Target, a Crinkler effector protein N-terminal domain-containing protein from Glomeromycetes: MLGCIILGEENAFPVDFDTNKTIGHLKGAIKEQAGLVEPAHKLILWRVNIPENEKYEIHEGINIKEMFRGEKLVSDLKTIGQVFKIPPPSEHIHIIVELPATTVLMNRNINILSTI

Starting antibody Fv, its heavy and light chains each numbered sequentially: VH: DVQLQESGPSLVKPSQTLSLTCSVTGDSISSSLWSWIRKFPGNRLEYMGYVNVKGEALYNPSLKSRISITRDTSKNQYYLDLNSVTTEDTATYYCANFPLGYWGQGTLVTVSA VL: DIVLTQSPATLSVTPGNSVSLSCRASQSVWEKLHWYQQKSHESPRLLIKFADERASGIPSRFSGSGSGTDFTLSINSVETEDFGMYFCQQGFKSPKTFGGGTKLEIK

Computed backbone of the complex, before any changes:
Amino acid sequence: MLGCIILGEENAFPVDFDTNKTIGHLKGAIKEQAGLVEPAHKLILWRVNIPENEKYEIHEGINIKEMFRGEKLVSDLKTIGQVFKIPPPSEHIHIIVELPATTVLMNRNINILSTI
Amino acid sequence: DVQLQESGPSLVKPSQTLSLTCSVTGDSISSSLWSWIRKFPGNRLEYMGYVNVKGEALYNPSLKSRISITRDTSKNQYYLDLNSVTTEDTATYYCANFPLGYWGQGTLVTVSA
Amino acid sequence: DIVLTQSPATLSVTPGNSVSLSCRASQSVWEKLHWYQQKSHESPRLLIKFADERASGIPSRFSGSGSGTDFTLSINSVETEDFGMYFCQQGFKSPKTFGGGTKLEIK
Repeated sequence: MLGCIILGEENAFPVDFDTNKTIGHLKGAIKEQAGLVEPAHKLILWRVNIPENEKYEIHEGINIKEMFRGEKLVSDLKTIGQVFKIPPPSEHIHIIVELPATTVLMNRNINILSTI
Repeated sequence: DVQLQESGPSLVKPSQTLSLTCSVTGDSISSSLWSWIRKFPGNRLEYMGYVNVKGEALYNPSLKSRISITRDTSKNQYYLDLNSVTTEDTATYYCANFPLGYWGQGTLVTVSA
Repeated sequence: DIVLTQSPATLSVTPGNSVSLSCRASQSVWEKLHWYQQKSHESPRLLIKFADERASGIPSRFSGSGSGTDFTLSINSVETEDFGMYFCQQGFKSPKTFGGGTKLEIK
């Protein structure tokens, strides 16, 4: 399993994987597991290796590359086995999920409407 | 660029609370993680804990019952409170940002009757 | 707690020679090991982050290597400004910990 966290949310969640499936399939699994409305292919994934008990270090506005040596996954066609060390370390966050900028603006507008 | 400066008393009596302030310039404390580290006589460093962008703190378990790290975003300051000090708490205290790339100058705090 | 053991405790070197400083962790910290320099009357300065990545502004004569439990800081052609204390620090697991330090001094 790969530990995932959506940037700005408090809790990590597990996603099952097959090493022969692609990063694109992984995005689909993340969307389904987290109940996201965003199209799977528009999710931005960062490969990281953060022990789960250090999750308080993860917040919006951080530089994921500089703070965690994160690597942005730019090819949806690479296999999971090409990207992640197998087996991945247990009780770690392996993926930070960043939502696309348009979705952030829509969510902000929805929150404004709900408070009017 | 980012600068950090510790301030507070240099002498504290045993059983009192040690209170220090870190003043940050060049960045907002609401945008990063902010830590306290101390250096004992004999060059031993101890990571005391940090406060995150939500104001939540994580403490070294050895200090858990005595330590509080808080912040005031309007003053761009964060604070250390260490309760019930003993002479073993005599050290140079540093504030630093995560991943400890910027450090304050350090302030020596002596705990003595 | 993860114990970091640095060796040697003191290292005497003639300027121009190269040295290696060791840091050993009591359990794997993966690549989450960082190196700091502290000169007399100064604050610590970050040299190497994540075992092998030089921090901004650090001269290329400093390099780091290792992963898991065994880590090395190398200084090629030591300069007079390099004398001081060197600390390793693990960022893998709370509480974060420092090594006991290596003093680099002129021979």

All structures and changes in binding described here are computed estimates, not measurements.

## Candidate 1

Q: How do heavy Leu33Ile + light Phe92Tyr affect the predicted favourability of binding?

A: It rises sharply, making this the best design so far. In CDR-H1, Ile33 keeps leucine's contact with target Glu57 and also reaches His59. In CDR-L3, Tyr92 still lies against target Pro51 and His92, and its added hydroxyl allows a hydrogen bond to the histidine. Both mutations extend the existing interface, and either could account for the gain.

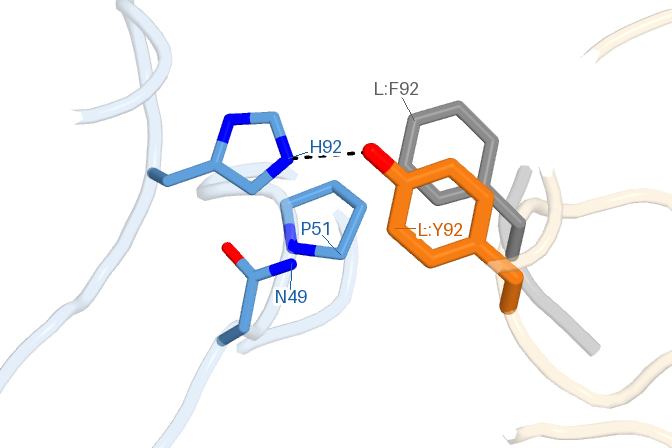
Light Phe92Tyr, with the old side chain gray, the new one orange, and target Asn49, Pro51 and His92 blue. Each close-up shows one of several predicted models, with close polar atoms joined by dashes; only those that persist from model to model count as bonds in the text.

## Candidate 2

Q: Do heavy Val53Ile + heavy Pro99Thr damage binding?

A: They do; predicted binding suffers greatly, and both are dropped. Ile53 still touches target His59, and Thr99 target Met67. The losses lie elsewhere: heavy Ile33 leaves target Glu57, heavy Asn52 loses its hydrogen bond to target Tyr56, and light Lys96 its salt bridge to target Glu54. Extra bulk or the removal of a rigid proline may shift the loops.

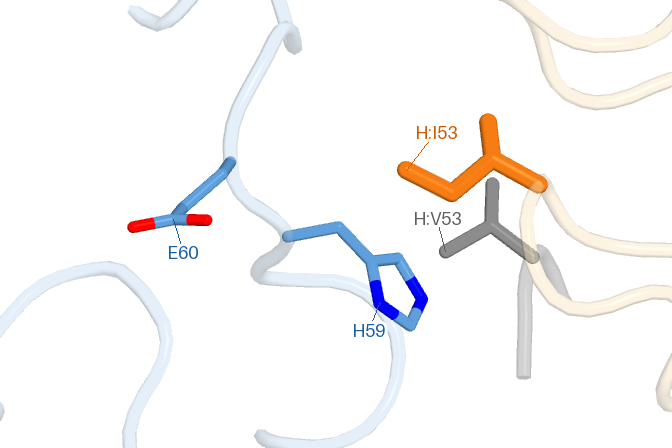
Heavy Val53Ile beside target His59 and Glu60.

## Candidate 3

Q: Do heavy Asn52Gln + light Ser94Arg affect how the antibody binds?

A: They seem to: modelled binding weakens sharply, so neither stays. The longer Gln52 rests on target Tyr56 but loses asparagine's hydrogen bond to its backbone. Arg94 gains a salt bridge with target Glu54 and a hydrogen bond to the Asn53 backbone. Given these gains, the contacts do not readily explain the decline.

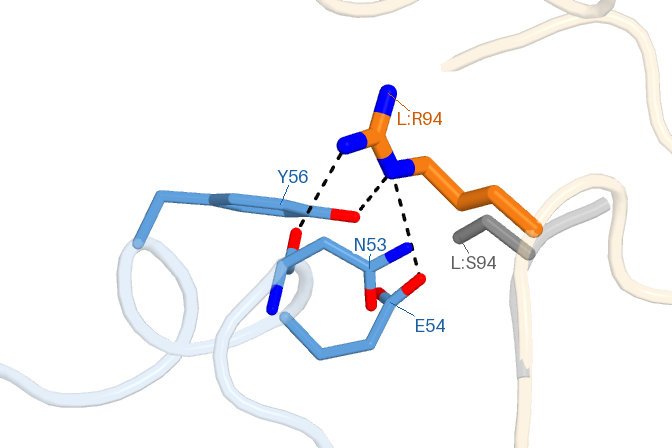
Light Ser94Arg with target Asn53, Glu54 and Tyr56.

## Candidate 4

Q: What happens to the computed favourability of binding with heavy Phe98Tyr + light Phe50Leu?

A: It falls steeply, and the pair is discarded. In CDR-H3, Tyr98 keeps its packing and adds a hydrogen bond to target Glu57. In CDR-L2, Phe50 spreads across target Glu66, Met67, Phe68 and Arg69, whereas leucine reaches only Arg69. Losing the broad ring is the likelier cause.

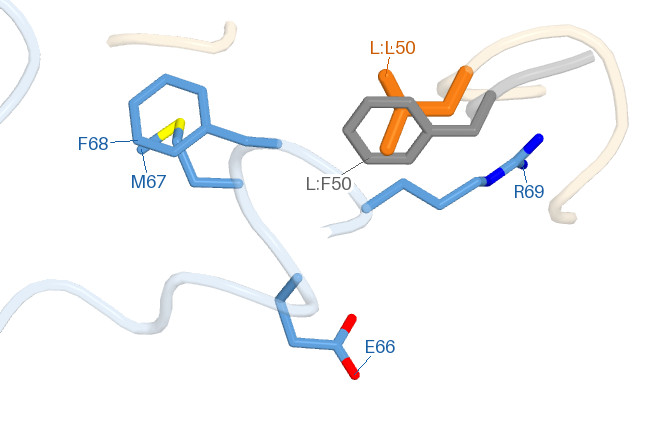
Light Phe50Leu against target Glu66, Met67, Phe68 and Arg69.

## Candidate 5

Q: Is binding harmed by light Lys93Met + light Ser94Tyr?

A: It is; predicted binding suffers, and neither is kept. Met93 touches target Pro51 as lysine does, but has no charge. Tyr94 retains the backbone hydrogen bond to target Glu54 while trading serine's side-chain bond for packing. Greasier residues may suit this acidic neighbourhood less well.

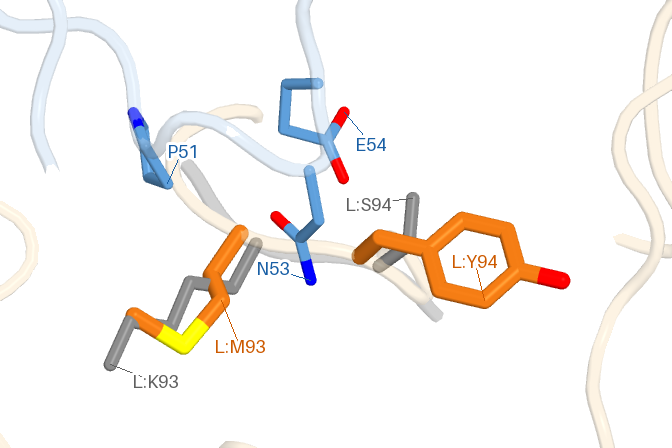
Light Lys93Met + light Ser94Tyr near target Pro51, Asn53 and Glu54.

## Candidate 6

Q: Do light Phe50Leu + light Asp52Gln make a difference to binding?

A: They appear to: predicted binding is far weaker, and both are set aside. Leucine again touches only target Arg69, this time without the backbone hydrogen bond. Neutral Gln52 rests against that arginine but cannot replace aspartate's salt bridge. Lost packing and lost charge pairing may both contribute.

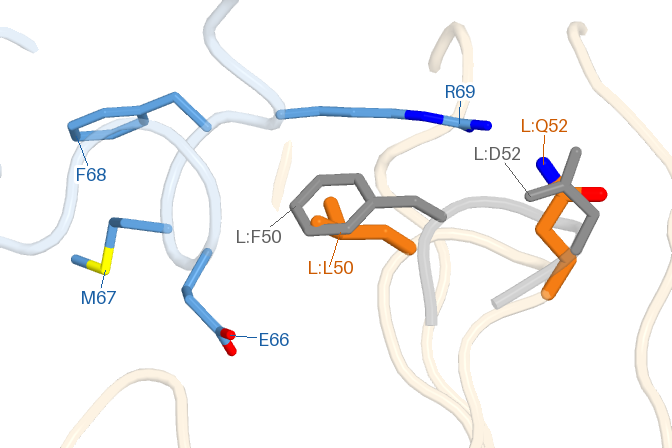
Light Phe50Leu + light Asp52Gln with target Glu66, Met67, Phe68 and Arg69.

## Candidate 7

Q: How does the modelled favourability of binding respond to heavy Tyr50Ile + light Phe50Ile?

A: It drops a long way, so candidate 1 remains the best design so far. Heavy Ile50, in CDR-H2, keeps target Tyr56 but loses Glu57. Light Ile50 holds target Glu66 and Arg69 but misses Met67 and Phe68, again suggesting that a branched side chain cannot cover this hydrophobic patch as a ring does.

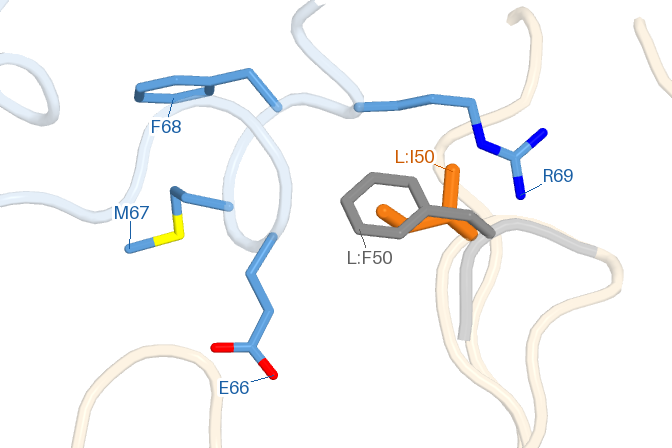
Light Phe50Ile beside target Glu66, Met67, Phe68 and Arg69.

## Candidate 8

Q: Do heavy Tyr50Val + light Lys93Arg damage binding?

A: They don't; predicted binding improves, and both join the best design so far. Val50 keeps target Tyr56 and gives up Glu57, while Arg93 preserves the positive charge and the contact with target Pro51. Light Ser94 gains a hydrogen bond to target Tyr56 as heavy Asn52 loses one. These exchanges do not clearly explain the gain, but heavy position 50 evidently can do without a ring.

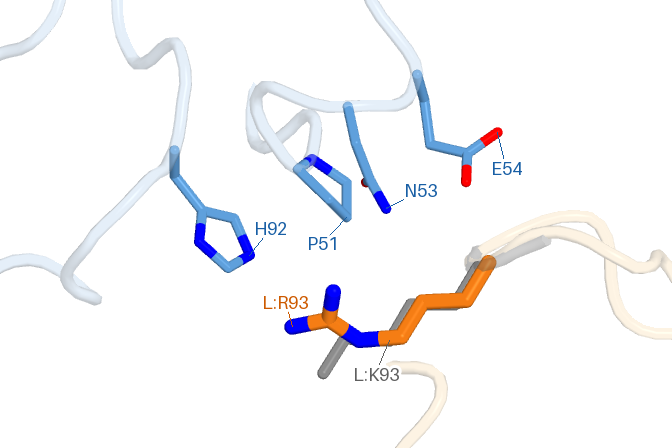
Light Lys93Arg among target Pro51, Asn53, Glu54 and His92.

## Candidate 9

Q: Is binding altered by heavy Pro99Gly + light Trp30Val?

A: It seems so: computed binding weakens greatly, and neither is retained. Gly99 only grazes target Met67, which proline sits against. In CDR-L1, Trp30 spans target Asn49 and Pro89, while valine scarcely reaches Asn49. Both remove contact surface, and glycine may also loosen CDR-H3.

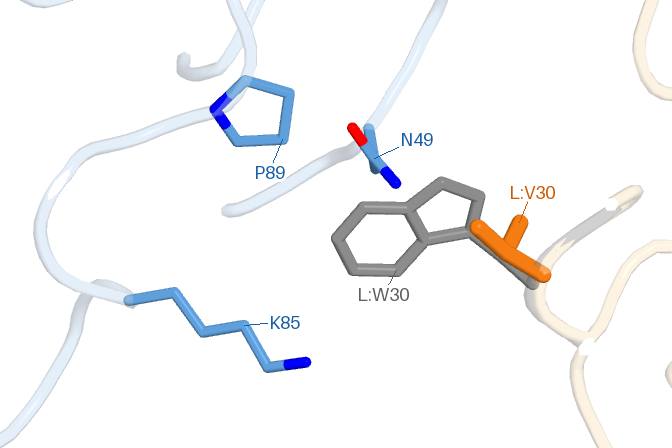
Light Trp30Val with target Asn49, Lys85 and Pro89.

## Candidate 10

Q: How do heavy Asn52Leu + heavy Phe98Ile affect the predicted favourability of binding?

A: It falls sharply, and both are dropped. Leu52 makes fuller contact with target Tyr56, but Ile98 loses phenylalanine's hold on target Glu57 and Met67. Heavy Ile33 and Val50 also lose their packing, so the ring may help seat neighbouring loops.

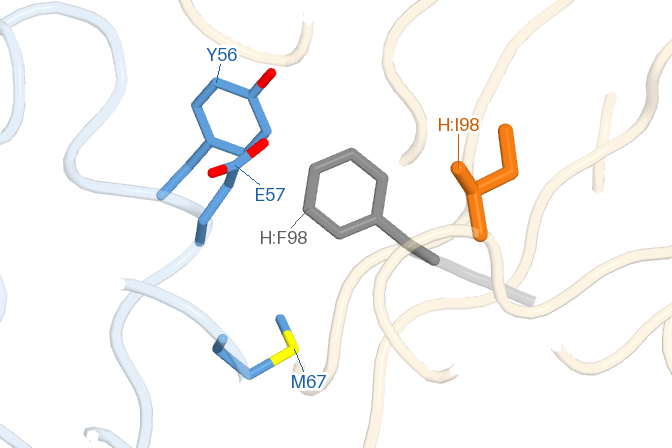
Heavy Phe98Ile near target Tyr56, Glu57 and Met67.

## Candidate 11

Q: Do heavy Phe98Met + light Lys96Arg impair binding?

A: They do; modelled binding suffers badly, so neither stays. Arg96 preserves lysine's salt bridges to target Glu54 and Glu57, whereas flexible Met98 finds no lasting contact. As in candidate 10, suspicion falls on the missing ring, though arginine's bulk could also matter.

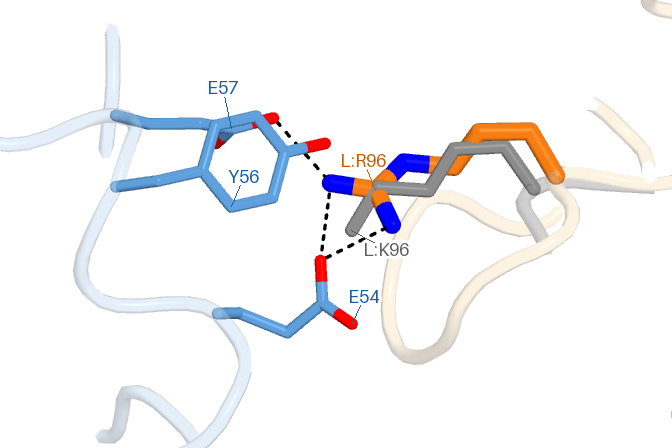
Light Lys96Arg with target Glu54, Tyr56 and Glu57.

## Candidate 12

Q: Do heavy Ile33Phe + light Lys32Gln change how the antibody binds?

A: They seem to: predicted binding is much weaker, and the pair is discarded. Beforehand, Ile33 lies against target Glu57 and His59, and Lys32 donates a hydrogen bond to the backbone of target Asn49. The mutant cannot be placed reliably on the target, so crowding by phenylalanine or loss of that bond is only conjecture.

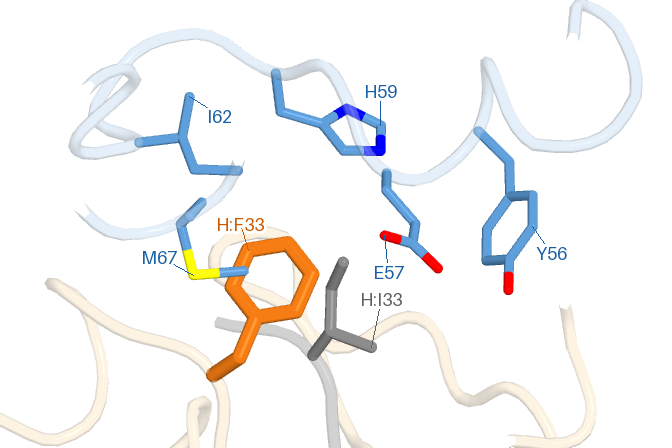
Heavy Ile33Phe with target Tyr56, Glu57, His59, Ile62 and Met67.

## Candidate 13

Q: What do heavy Ile33Asn + light Lys96Leu do to the computed favourability of binding?

A: It goes far down, and neither is kept. Polar Asn33 merely brushes the surface that isoleucine covers. Leu96 gives up the salt bridges to target Glu54 and Glu57, probably leaving these acids poorly compensated at the interface.

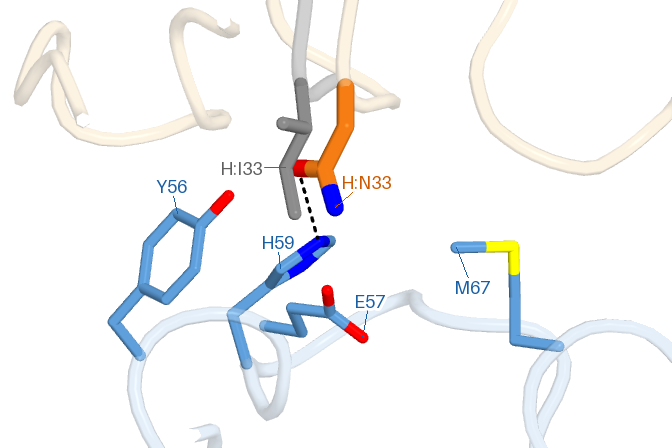
Heavy Ile33Asn beside target Tyr56, Glu57, His59 and Met67.

## Candidate 14

Q: Is binding harmed by heavy Val50Ile + light Arg93Ser?

A: It is; predicted binding suffers, and candidate 8 remains the best design so far. Ile50 touches target Tyr56 just as valine does. Short, neutral Ser93 loses target Pro51 and hardly reaches Glu54, suggesting that arginine's length or charge is useful here.

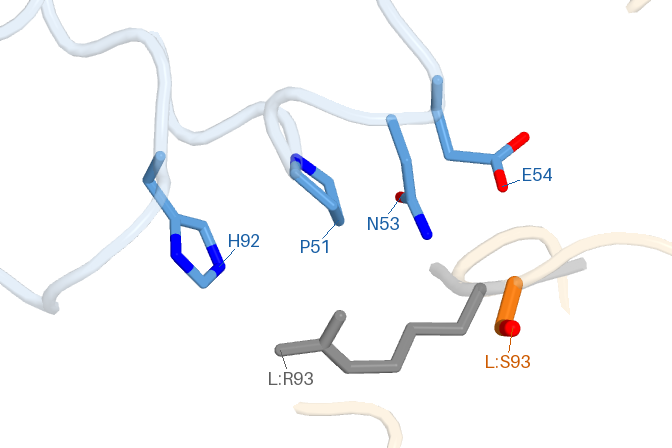
Light Arg93Ser among target Pro51, Asn53, Glu54 and His92.

## Candidate 15

Q: Do heavy Asn52Ile + light Tyr92Trp affect binding?

A: They don't appear to: predicted binding is about the same, and they are not adopted. Ile52 settles against target Tyr56 as heavy Val50 loses that contact. Trp92 keeps target Pro51 and His92 and adds Asn49, but forfeits tyrosine's hydrogen bond. The gains and losses may cancel.

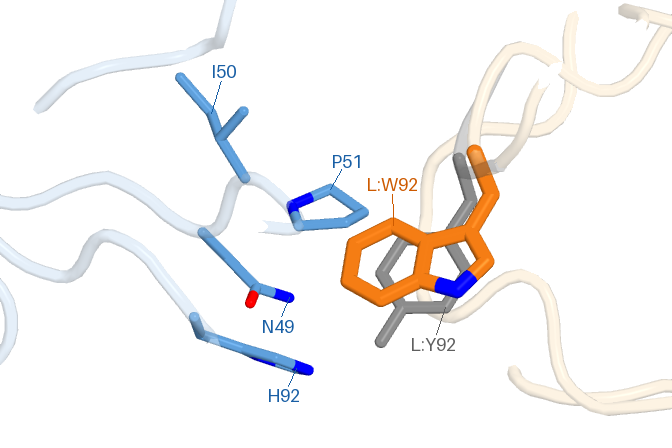
Light Tyr92Trp with target Asn49, Ile50, Pro51 and His92.

## Candidate 16

Q: How does the modelled favourability of binding respond to light Asp52Gln + light Tyr92Trp?

A: It drops steeply, and both are set aside. Trp92 makes the same contacts as in candidate 15, while Gln52 loses the salt bridge to target Arg69 and finds no stable partner. Since tryptophan is tolerated in that earlier pairing, the missing negative charge is the likelier cause.

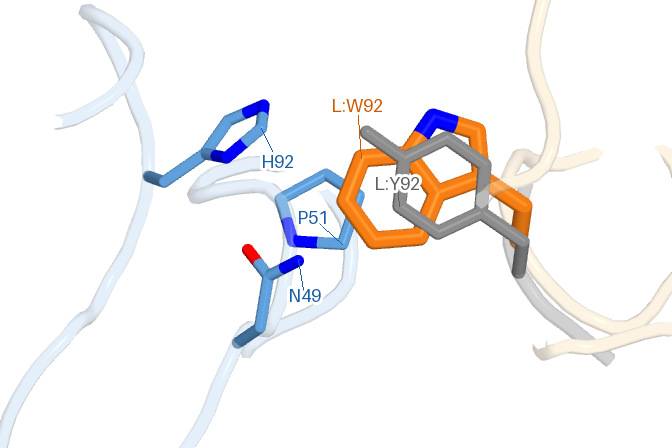
Light Tyr92Trp beside target Asn49, Pro51 and His92.

## Candidate 17

Q: Do light Phe50Asn + light Arg93Lys damage binding?

A: They do; computed binding suffers greatly, so neither stays. Asn50 keeps its packing and backbone hydrogen bond with target Arg69 but loses Met67 and Phe68. Lys93 here slips off target Pro51. Every replacement of light Phe50 uncovers the same hydrophobic residues and accompanies a large decline, although none is tested alone.

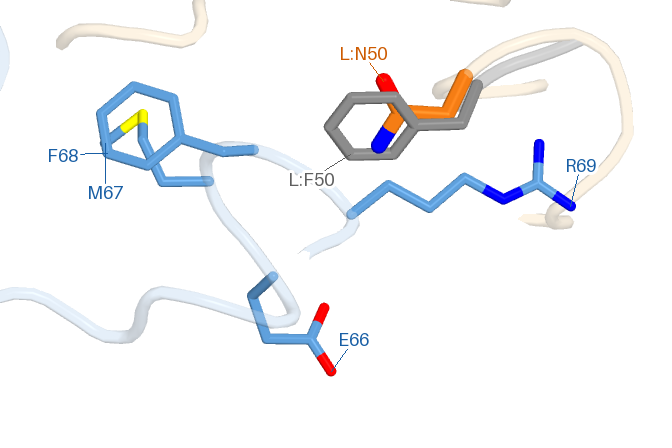
Light Phe50Asn against target Glu66, Met67, Phe68 and Arg69.

## Candidate 18

Q: Do heavy Ala57Thr + heavy Leu58Lys make a difference to binding?

A: They seem to: predicted binding improves, and both are kept. In CDR-H2, neither alanine nor threonine at position 57 makes lasting contact with the target. Lys58 preserves leucine's packing against target Tyr56, while its charged tip adds a salt bridge to target Glu54 and a hydrogen bond to the Asn53 backbone. Lysine probably drives the gain, though an indirect effect of threonine remains possible.

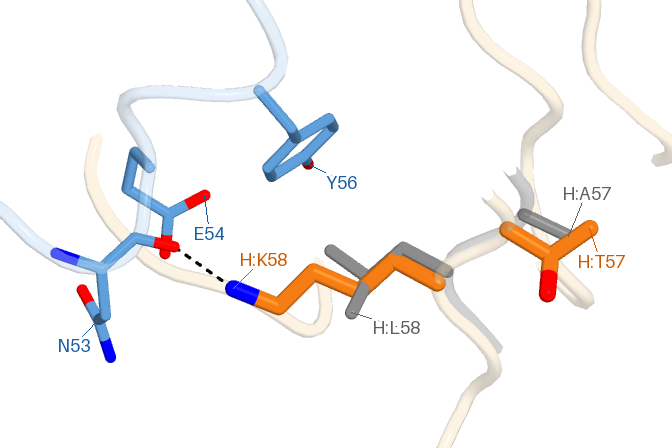
Heavy Ala57Thr + heavy Leu58Lys with target Asn53, Glu54 and Tyr56.

## What the predictions favour

Candidate 18 is the best design overall, with far better predicted binding than the start. It carries heavy Leu33Ile + Tyr50Val + Ala57Thr + Leu58Lys and light Phe92Tyr + Lys93Arg.

Final sequence: VH: DVQLQESGPSLVKPSQTLSLTCSVTGDSISSSIWSWIRKFPGNRLEYMGVVNVKGETKYNPSLKSRISITRDTSKNQYYLDLNSVTTEDTATYYCANFPLGYWGQGTLVTVSA VL: DIVLTQSPATLSVTPGNSVSLSCRASQSVWEKLHWYQQKSHESPRLLIKFADERASGIPSRFSGSGSGTDFTLSINSVETEDFGMYFCQQGYRSPKTFGGGTKLEIK

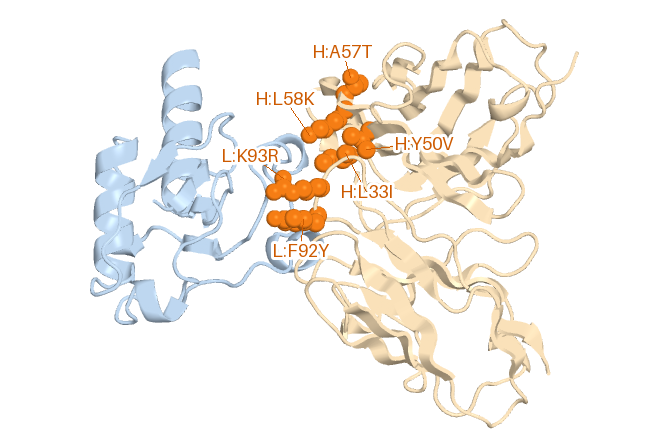
The whole final complex, with the target pale blue, the binder pale orange and side chains that differ from the start as orange spheres.

Because the mutations come in pairs, preferences at single positions are inferences. The predictions favour complementary charges: light Lys96 facing target Glu54 and Glu57, heavy Lys58 facing target Glu54, and light Asp52 facing target Arg69. They also favour aromatic rings where broad coverage is needed: light Phe50 beside target Phe68 and Arg69, heavy Phe98 on target Glu57, light Trp30 across target Asn49 and Pro89, and light Tyr92, or perhaps tryptophan, on target Pro51 and His92.

Around these, the preferred residues are compact, branched hydrophobics at heavy 33 and 50, proline at heavy 99, a long arginine at light 93 and a small, hydrogen-bonding serine at light 94. The predictions argue against removing those rings, neutralising the paired charges, or adding bulk at heavy 33 or light 94. A new hydrogen bond or salt bridge looks most useful when the existing contacts survive alongside it.